# An antibody Fv against a bacterial RiboL-PSP-HEPN domain-containing protein

Target: MRKKSVKLAAQTFVTNVDEIVAFTQRRVAAAPLTEQDESWCYDLAIIRLYREFEDLTLSCLVALINNDTTTFSQLKKRAFPKHMNVEVCEYLICGDGYFDFAGRDGLLKTIKKVVPNGHWLPTIVGDAAYTNALKKLSALRNFAAHDSSVSKKRALEAIGQERMSSSGAWLKKQNRFPTICNSLKAMAQQIEAAAPH

Starting Fv, each chain numbered sequentially: VH: EVQLVESGAEVKKPGSSVKVSCKASGGTFSDYSYTWVRQAPGQGLEWVGGFFNILDRANYAQKFQGRVTITADESTSTAYMELTSLTSEDTAVYYCARRSNDPDDDKEPWGQGTLVTVSS VL: DIQLTQSPSSLSASVGDRVTITCQASQDIDGELNWYQQKPGKAPNLLIYDADSLQTGVPSRFRGSGSGTDFTFTISSLQPEDIATYYCQQRYNFTFTFGQGTRLEIK

Predicted complex (target, then binder):
């Protein structure tokens, strides 16, 4: 039976985030870009970062069930087989839909459906050190992807500003994108250290 | 052309309240944040508070928390600032200003100012 | 509330001089700083927003720069009509603060 590793998922996330940053920097540096072209590069970067964070989170939750269902069975008050394959674990987490991070509070709610209160995973993800990065990741990605008045207002609230033209226009300045990336990598490194496997 | 027109000068006694209005003559009222700034005679500018369309609520400078209420009436395109428990230190010109969340609209119109005098 | 410290509080300069005013924030305010000009008996007039963006219609001799906690306002070649008091204002996180102002006079 194939088994997922929380440590590998965290390591993969850090590697992939480093690749996103390096790729974005190479594209911006390699050609004379208009202001809008540079903004679009960062719109795509935040969208890709969001997907990588969703993949990290889902992989962690799957691994916590897939390796040993004892904790999950106790939480659900139901006897599951001791080992379940990855596809069954994914279905238990997100059903027929796609996993959506749904912002910090939604993410913590989803994690607590898989692990009990006091577990190290929601403790790390809910740490105050990561609150701003998670808010910005969700809100800026939603504005970059949807470009609606609602998503714009939520992005402006998340960054504490009255106006911006796009998520990418904000992210391209003042080391803002790498700062979000570094915060999320620090979270992933704590997850790696805490995980048993 | 956008104009912000404030209500007229007021003379108030200590302990009373004042409510200054700021009527906008252009744009969709709900697309803007409205802010209130005062200036005592011979002094600098001091932010009182604002209504922020992004938040759909008011925020206030700590100094005025508990004494000021900032509201908006979309049907009349009018923002209001009410200051209670007045003292002579509240004697100032009170300005309103507004700003759009549209980055292509860099205008920030200001009202003409409302003199509030607090004296016994 | 975030405190802003402007320097100097007043200055005199000659027509054609370069004028520099600084504004320091008590915490990181990103680039959320505006510069205003106020002439006697008038409402303030926005010159520069977002630290370095010139408002439409404002002469190009006015310039802003900075980010984080340290900001600078410059008039490259002072003109007689630039006599005014200048204010910085931070707008970070929906709470505003003004600096104490800089009174500019022509010698």
């Amino acid at each position: 039976m194939r088994k997922k590793s929380v440590k590998l998922a965290a390591q993969t996330f850090v590697t992939n985030v480093d690749e996103i940053v390096a790729f974005t920097q190479r594209r911006v540096a390699a050609a004379p870009l208009t202001e809008q072209d540079e903004s679009w590069c960062y719109d795509l970067a935040i969208i890709r970062l969001y997907r990588e964070f969703e993949d990290l989170t889902l992989s962690c939750l799957v691994a916590l069930i897939n390796n040993d269902t004892t904790t999950f069975s106790q939480l659900k008050k139901r006897a599951f087989p001791k080992h379940m394959n990855v596809e069954v674990c994914e279905y238990l987490i997100c059903g027929d839909g796609y996993f959506d991070f749904a912002g910090r509070d939604g993410l913590l709610k989803t994690i607590k459906k898989v692990v009990p209160n006091g577990h190290w995973l929601p403790t790390i993800v809910g740490d105050a050190a990561y609150t701003n990065a998670l808010k910005k990741l969700s809100a800026l990605r939603n504005f970059a992807a949807h470009d609606s008045s609602v998503s714009k207002k939520r992005a402006l609230e998340a960054i504490g500003q009255e106006r911006m033209s796009s998520s990418g226009a904000w992210l391209k300045k003042q080391n803002r994108f790498p700062t979000i990336c570094n915060s999320l990598k620090a979270m992933a490194q704590q997850i790696e250290a805490a995980a048993p496997h | 052309e956008v104009q912000l027109v404030e209500s007229g000068a007021e003379v108030k006694k200590p302990g009373s309240s004042v409510k200054v209005s700021c009527k906008a003559s252009g744009g969709t009222f709900s697309d803007y944040s409205y802010t209130w700034v005062r200036q005592a005679p011979g002094q600098g500018l001091e932010w009182v508070g604002g209504f922020f369309n992004i938040l759909d609520r008011a925020n206030y400078a700590q100094k005025f928390q508990g004494r000021v209420t900032i509201t908006a009436d979309e049907s009349t395109s009018t923002a209001y600032m009410e200051l209670t428990s007045l003292t002579s230190e509240d004697t100032a010109v009170y300005y309103c200003a507004r700003r759009s969340n549209d980055p292509d609209d860099d205008k920030e119109p200001w009202g003409q100012g409302t003199l509030v005098t607090v004296s016994s | 509330d975030i405190q802003l410290t402007q320097s100097p509080s007043s200055l005199s300069a000659s027509v054609g001089d370069r004028v520099t005013i600084t504004c320091q924030a008590s915490q990181d305010i990103d680039g959320e700083l505006n510069w205003y000009q106020q002439k006697p008996g008038k409402a303030p007039n926005l010159l520069i927003y977002d630290a370095d963006s010139l408002q439409t219609g404002v002469p190009s001799r006015f310039r802003g720069s900075g980010s984080g906690t340290d900001f600078t306002f410059t008039i490259s070649s002072l003109q007689p009509e630039d006599i005014a008091t200048y204010y910085c204002q931070q707008r970070y996180n929906f709470t505003f603060t003004f600096g104490q102002g800089t009174r500019l006079e022509i010698k």

The structures and binding changes described here are computed predictions, not measurements.

## Around target Glu162 and Arg163

The first mutant combines VH Ser33Leu, VH Ile54Phe and VL Arg91Lys. In the starting design, our baseline, VH Ser33 grazes target Glu162, VH Ile54 rests on target Leu156, and VL Arg91 forms a salt bridge with Glu162. These mutations may render the binder far less potent, according to the model. Both new VH side chains pack against Glu162, but the lysine hardly reaches it. Crowding a carboxylate with hydrophobic groups while removing its polar partner is probably costly.

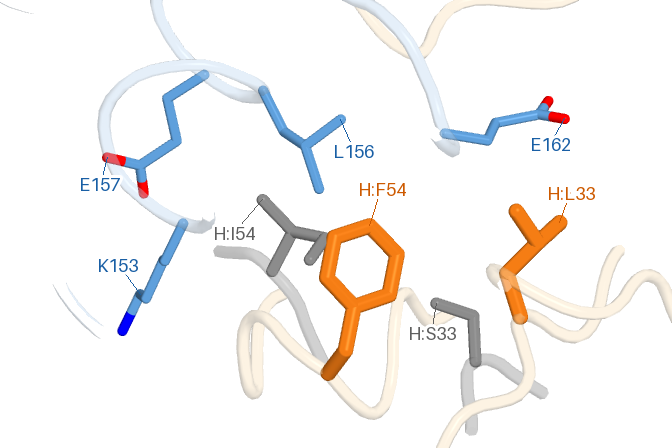
VH Ile54Phe and Ser33Leu near target Leu156 and Glu162, with old side chains gray, new ones orange and target residues blue. Each close-up shows one of several predicted models, with close polar atoms joined by dashes; some don't hold up in repeat predictions, and the text doesn't count them.

Next come VH Phe52Pro, VH Arg99Leu and, again, VL Arg91Lys. VH Phe52 brushes Glu162, while VH Arg99 sits near the like charge of target Arg163. Basically, this set pushes predicted binding sharply downward. The model cannot place the Fv reliably, so there are no contacts to explain the loss.

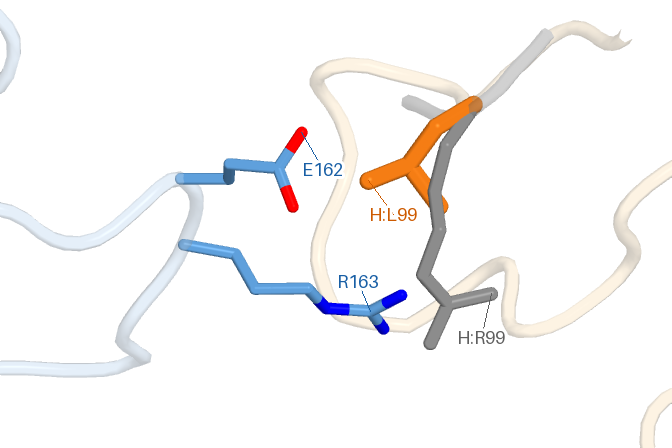
VH Arg99Leu, overlaid on the baseline pose, beside target Glu162 and Arg163.

VH Arg99His alters the same arginine, alongside VL Glu32Ala, where the glutamate packs on and hydrogen-bonds to target Gln161. By the model's reckoning, this mutant is a stronger binder, and it becomes the baseline. The histidine makes no persistent contact, and the alanine still packs on Gln161. VH Asp102 and Asp105 lose backbone hydrogen bonds to Arg163, but VH Asn101 now engages target Lys152, Leu156 and Glu162. Relieving charge repulsion may let CDR-H3 resettle, although neither mutation is tested alone.

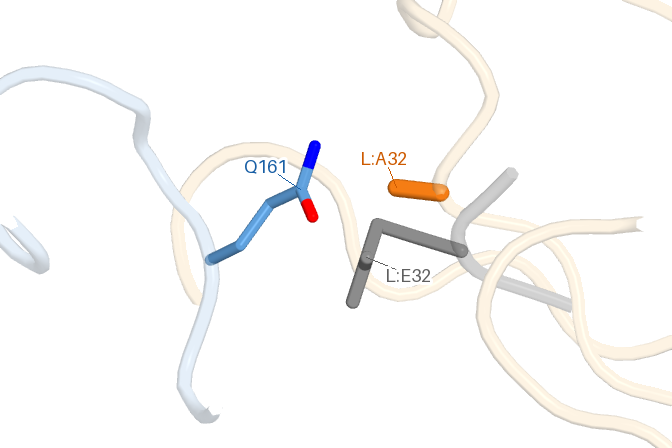
VL Glu32Ala beside target Gln161.

## The target's 152–157 helix and the 173–176 stretch

The following mutant carries VH Asn53His, VH Asn101Glu and VL Ser53Asp. VH Asn53 skims target Lys153, and VL Ser53 hydrogen-bonds to target Lys173. VH Asn101 packs on Leu156 and hydrogen-bonds with Lys152 and the backbones of target Glu162 and Met164. With this trio, the binder ends up binding worse in the prediction. The histidine remains peripheral, and VL Asp53 and Asp50 gain salt bridges to Lys173, but VH Glu101 loses the bonds to Lys152 and Glu162. A carboxylate cannot donate hydrogen bonds as an amide does, which may contribute.

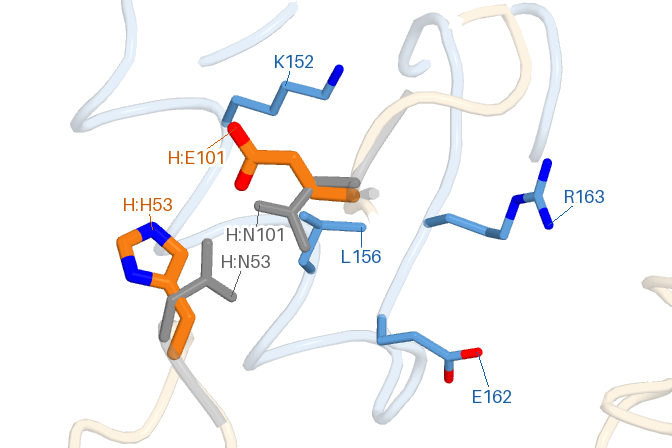
VH Asn101Glu and Asn53His, with target Lys152, Leu156, Glu162 and Arg163.

VH Leu55Phe and VL Gly31Met enlarge a leucine lying against target Glu157 and a glycine just touching target Gln174 and Arg176. The modelled effect is a much looser hold. The phenylalanine adds packing on Lys153 and the methionine on Gln174, yet VH Ile54 leaves Glu157 and VH Asn101 loses its Glu162 bond. The added bulk may displace better contacts.

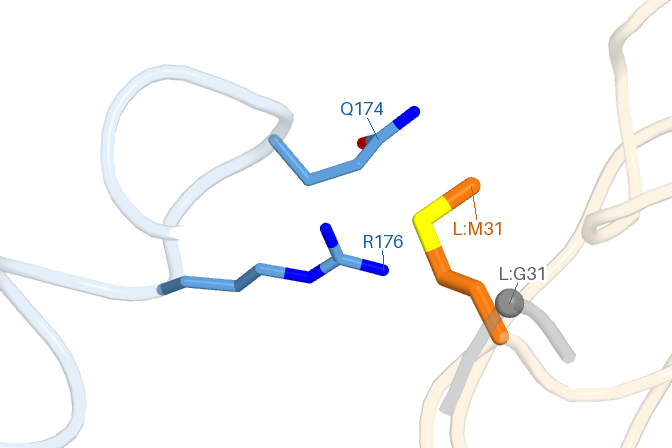
VL Gly31Met near target Gln174 and Arg176.

VH Ile54Asp replaces a side chain now packed on Lys153, Leu156 and Glu157, while VL Asp30Tyr replaces a salt-bridge partner of Arg176. As far as predicted binding goes, the pair is detrimental. The new aspartate pairs with Lys152, and the tyrosine makes only a backbone hydrogen bond to Arg176. VH Asn101 lets go of Lys152, Leu156 and Glu162, so the new ion pair seems poor compensation for the lost helix packing.

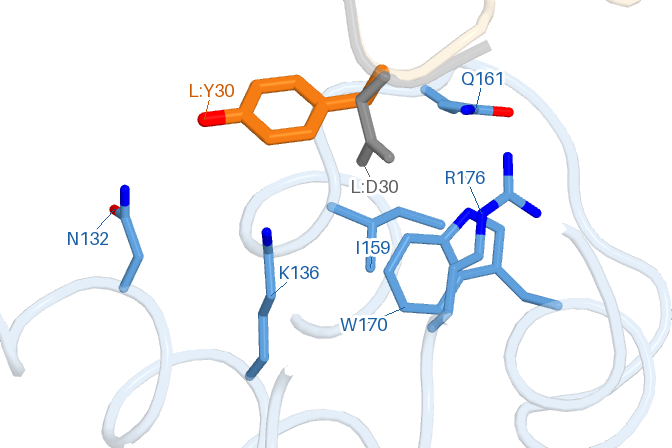
VL Asp30Tyr among target Lys136, Gln161, Trp170 and Arg176.

## Along the target's 160–165 loop

Now take VH Pro103Glu with VL Asn93Asp. The proline lies across target Arg163, Met164 and Ser165, its backbone bonded to Arg163, and the asparagine makes a main-chain hydrogen bond with target Gly160. The calculation suggests these mutations may leave the binder far less potent. The Gly160 bond survives and the glutamate touches Met164 and Ser165, but it loses Arg163, while VH Asn101 loses Lys152 and Leu156. Proline's rigidity plausibly helps hold CDR-H3 in shape.

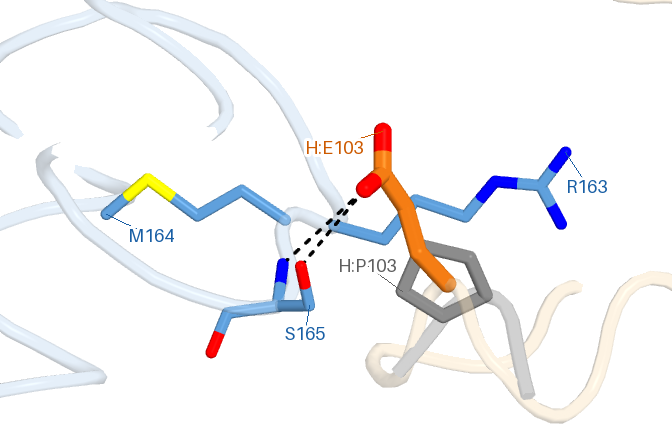
VH Pro103Glu against target Arg163, Met164 and Ser165.

VL Ala32Glu, Ser53Asp and Phe96His change residues that respectively pack on Gln161, hydrogen-bond to Lys173 and graze Glu162. Basically, the combination pushes computed binding downward. This is despite hydrogen bonds to Gln161 and Glu162, a salt bridge to Lys173, and a further Glu162 bond from VH His99. VH Asn101 again loses its Glu162 bond, but the contacts do not clearly explain the result.

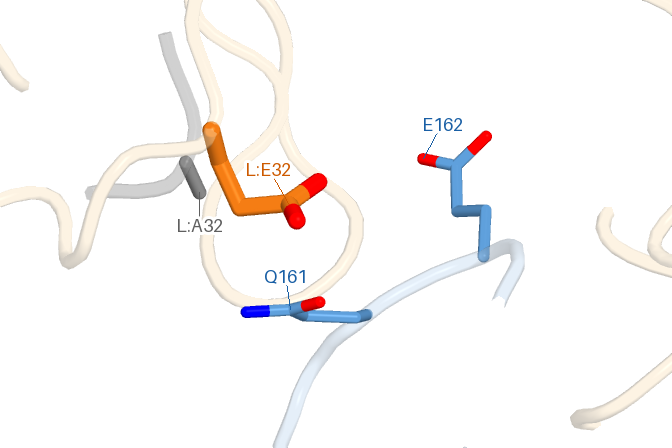
VL Ala32Glu, with target Gln161 and Glu162.

VH Ser100Leu comes with VL Phe94Leu. The serine lightly touches Glu162 and Arg163, whereas the phenylalanine spans Glu157, Gly160, Gln161 and Glu162. By the model's reckoning, this is a weaker binder than the baseline. VH Leu100 merely brushes Arg163, VL Leu94 keeps only Glu162, and VH Ile54 and Asn101 shed some helix packing. A flat ring probably covers this surface better than a branched side chain.

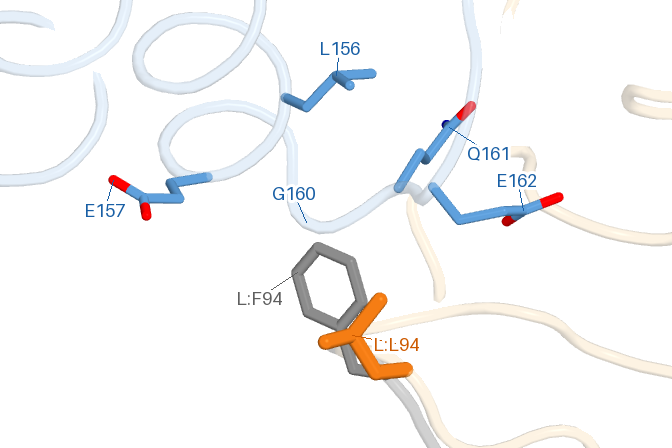
VL Phe94Leu beside target Glu157, Gly160, Gln161 and Glu162.

VH Asn101Tyr, VL Gln55Lys and VL Asn93His alter the asparagine linking helix and loop, a glutamine at the edge of Arg163, and the partner of Gly160. Here the binder is expected to end up binding far worse. No dependable pose emerges. Tyrosine may be too large for the asparagine's site, but no contacts are available to check this.

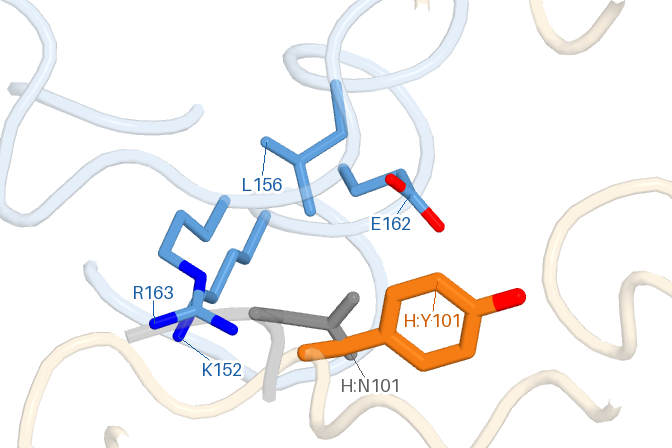
VH Asn101Tyr, with target Lys152, Leu156, Glu162 and Arg163.

## The flanks and centre of the site

VH Ile54Arg and VL Asp52Asn change the isoleucine on the helix and an aspartate salt-bridged to Lys173. The predicted hold is much looser. The arginine keeps Leu156 but approaches the positive Lys152, the asparagine loses its grip on Lys173, and VH Asn101 parts from Lys152, Leu156 and Glu162. Both mutations make the binder more positive near a lysine, a likely mismatch.

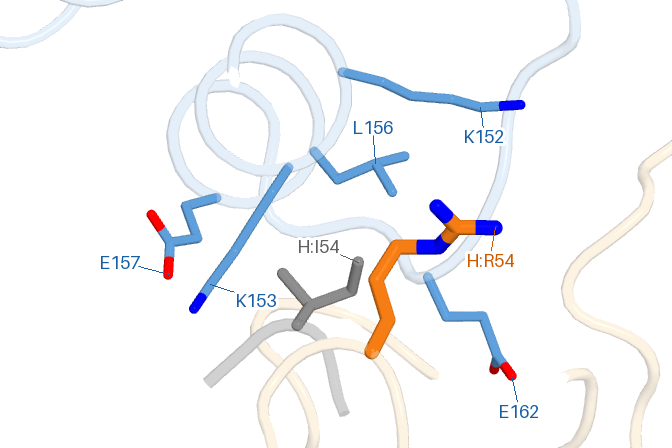
VH Ile54Arg near target Lys152, Lys153, Leu156 and Glu157.

VL Ile29Asn and Tyr92Phe involve an isoleucine with no stable target contact and a tyrosine skimming target Ile159 and Gly160. For modelled binding, the pair is beneficial, and both mutations enter the baseline. Neither position changes its contacts. Elsewhere, VL Gly66 gains a backbone hydrogen bond to Gln174 and VL Phe94 leaves Glu157. Any benefit is probably indirect, perhaps through loop shape.

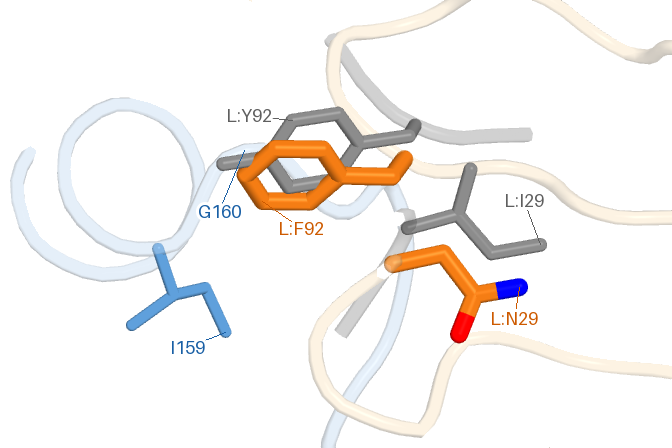
VL Tyr92Phe and Ile29Asn, with target Ile159 and Gly160.

Then come VH Ile54Ala, VL Ala32Glu and VL Arg91Asn. The isoleucine covers three helix residues, the alanine touches Gln161, and the arginine pairs with Glu162 while lying near Arg163. The model suggests these mutations may render the binder more potent, and all three are kept. VH Ala54 retains Leu156, VL Glu32 packs on Gln161, and VL Asn91 hydrogen-bonds to both Gln161 and Glu162. VH Glu108 gains a salt bridge to Arg163, though VL Asp30 loses its bridge to Arg176 and VH Asn101 its Glu162 bond. A neutral amide may satisfy Glu162 without repelling Arg163, but the credit cannot be divided.

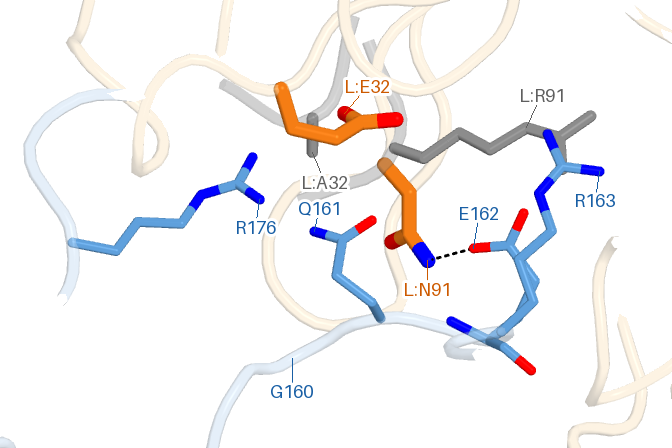
VL Arg91Asn and Ala32Glu beside target Gln161, Glu162 and Arg163.

VH Phe52Arg and VL Phe96Leu replace two rings at Glu162, the first grazing it and the second now packed against it. Basically, they push predicted binding steeply downward. The arginine packs on Glu162 without forming a salt bridge, and the leucine loses contact. VL Glu32 picks up target Trp170 and Arg176, but VH contacts with Leu156, Arg163 and Met164 disappear. The rings may help shape the pocket around Glu162.

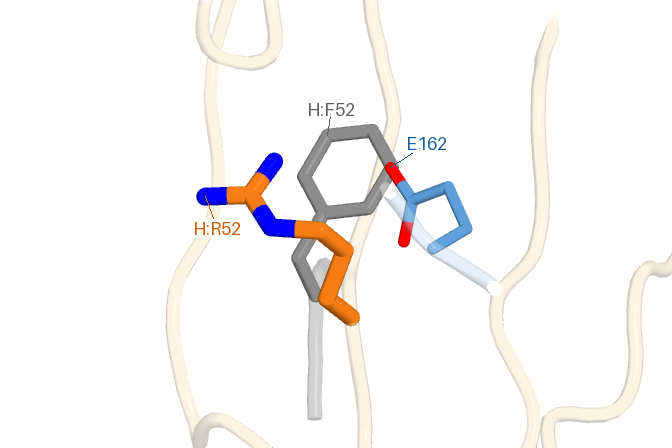
VH Phe52Arg beside target Glu162.

## What the target wants

The best design has a confidently modelled interface and is predicted to bind far better than the start. It carries VH Ile54Ala and Arg99His with VL Ile29Asn, Arg91Asn and Tyr92Phe, while VL Glu32 is back to the original residue.

Final Fv: VH: EVQLVESGAEVKKPGSSVKVSCKASGGTFSDYSYTWVRQAPGQGLEWVGGFFNALDRANYAQKFQGRVTITADESTSTAYMELTSLTSEDTAVYYCARHSNDPDDDKEPWGQGTLVTVSS VL: DIQLTQSPSSLSASVGDRVTITCQASQDNDGELNWYQQKPGKAPNLLIYDADSLQTGVPSRFRGSGSGTDFTFTISSLQPEDIATYYCQQNFNFTFTFGQGTRLEIK

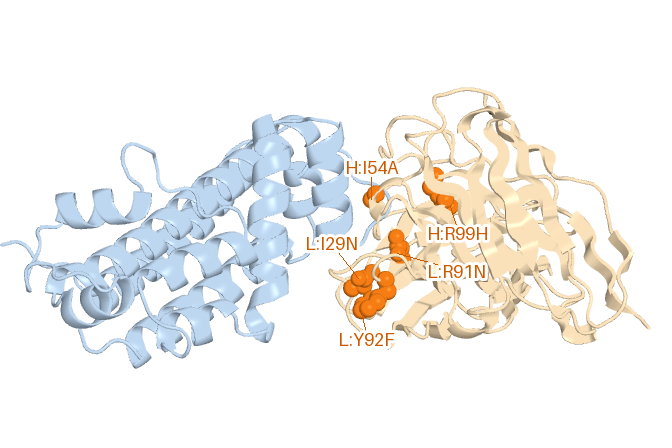
The final complex, with the target pale blue, the binder pale orange and side chains that differ from the start as orange spheres.

Since every mutant combines mutations, preferences at single positions are inferences. The predictions favor gripping the target's 160–165 loop with an amide at VL 91, a main-chain bond from VL Asn93, aromatic rings at VL 94 and 96, and proline at VH 103. VH Asn101 ties that loop to the helix, where modest aliphatic residues at VH 54 and 55 suit Leu156 and Glu157.

They also favor acidic partners for the target's basic residues: VH Asp102 for Lys152, VH Glu108 for Arg163, VL Asp30 for Lys136, and VL Asp50 and Asp52 for Lys173. They disfavor positive charge near Arg163 or Lys152, extra bulk against the helix, and new salt bridges gained at the expense of the contacts that anchor CDR-H3.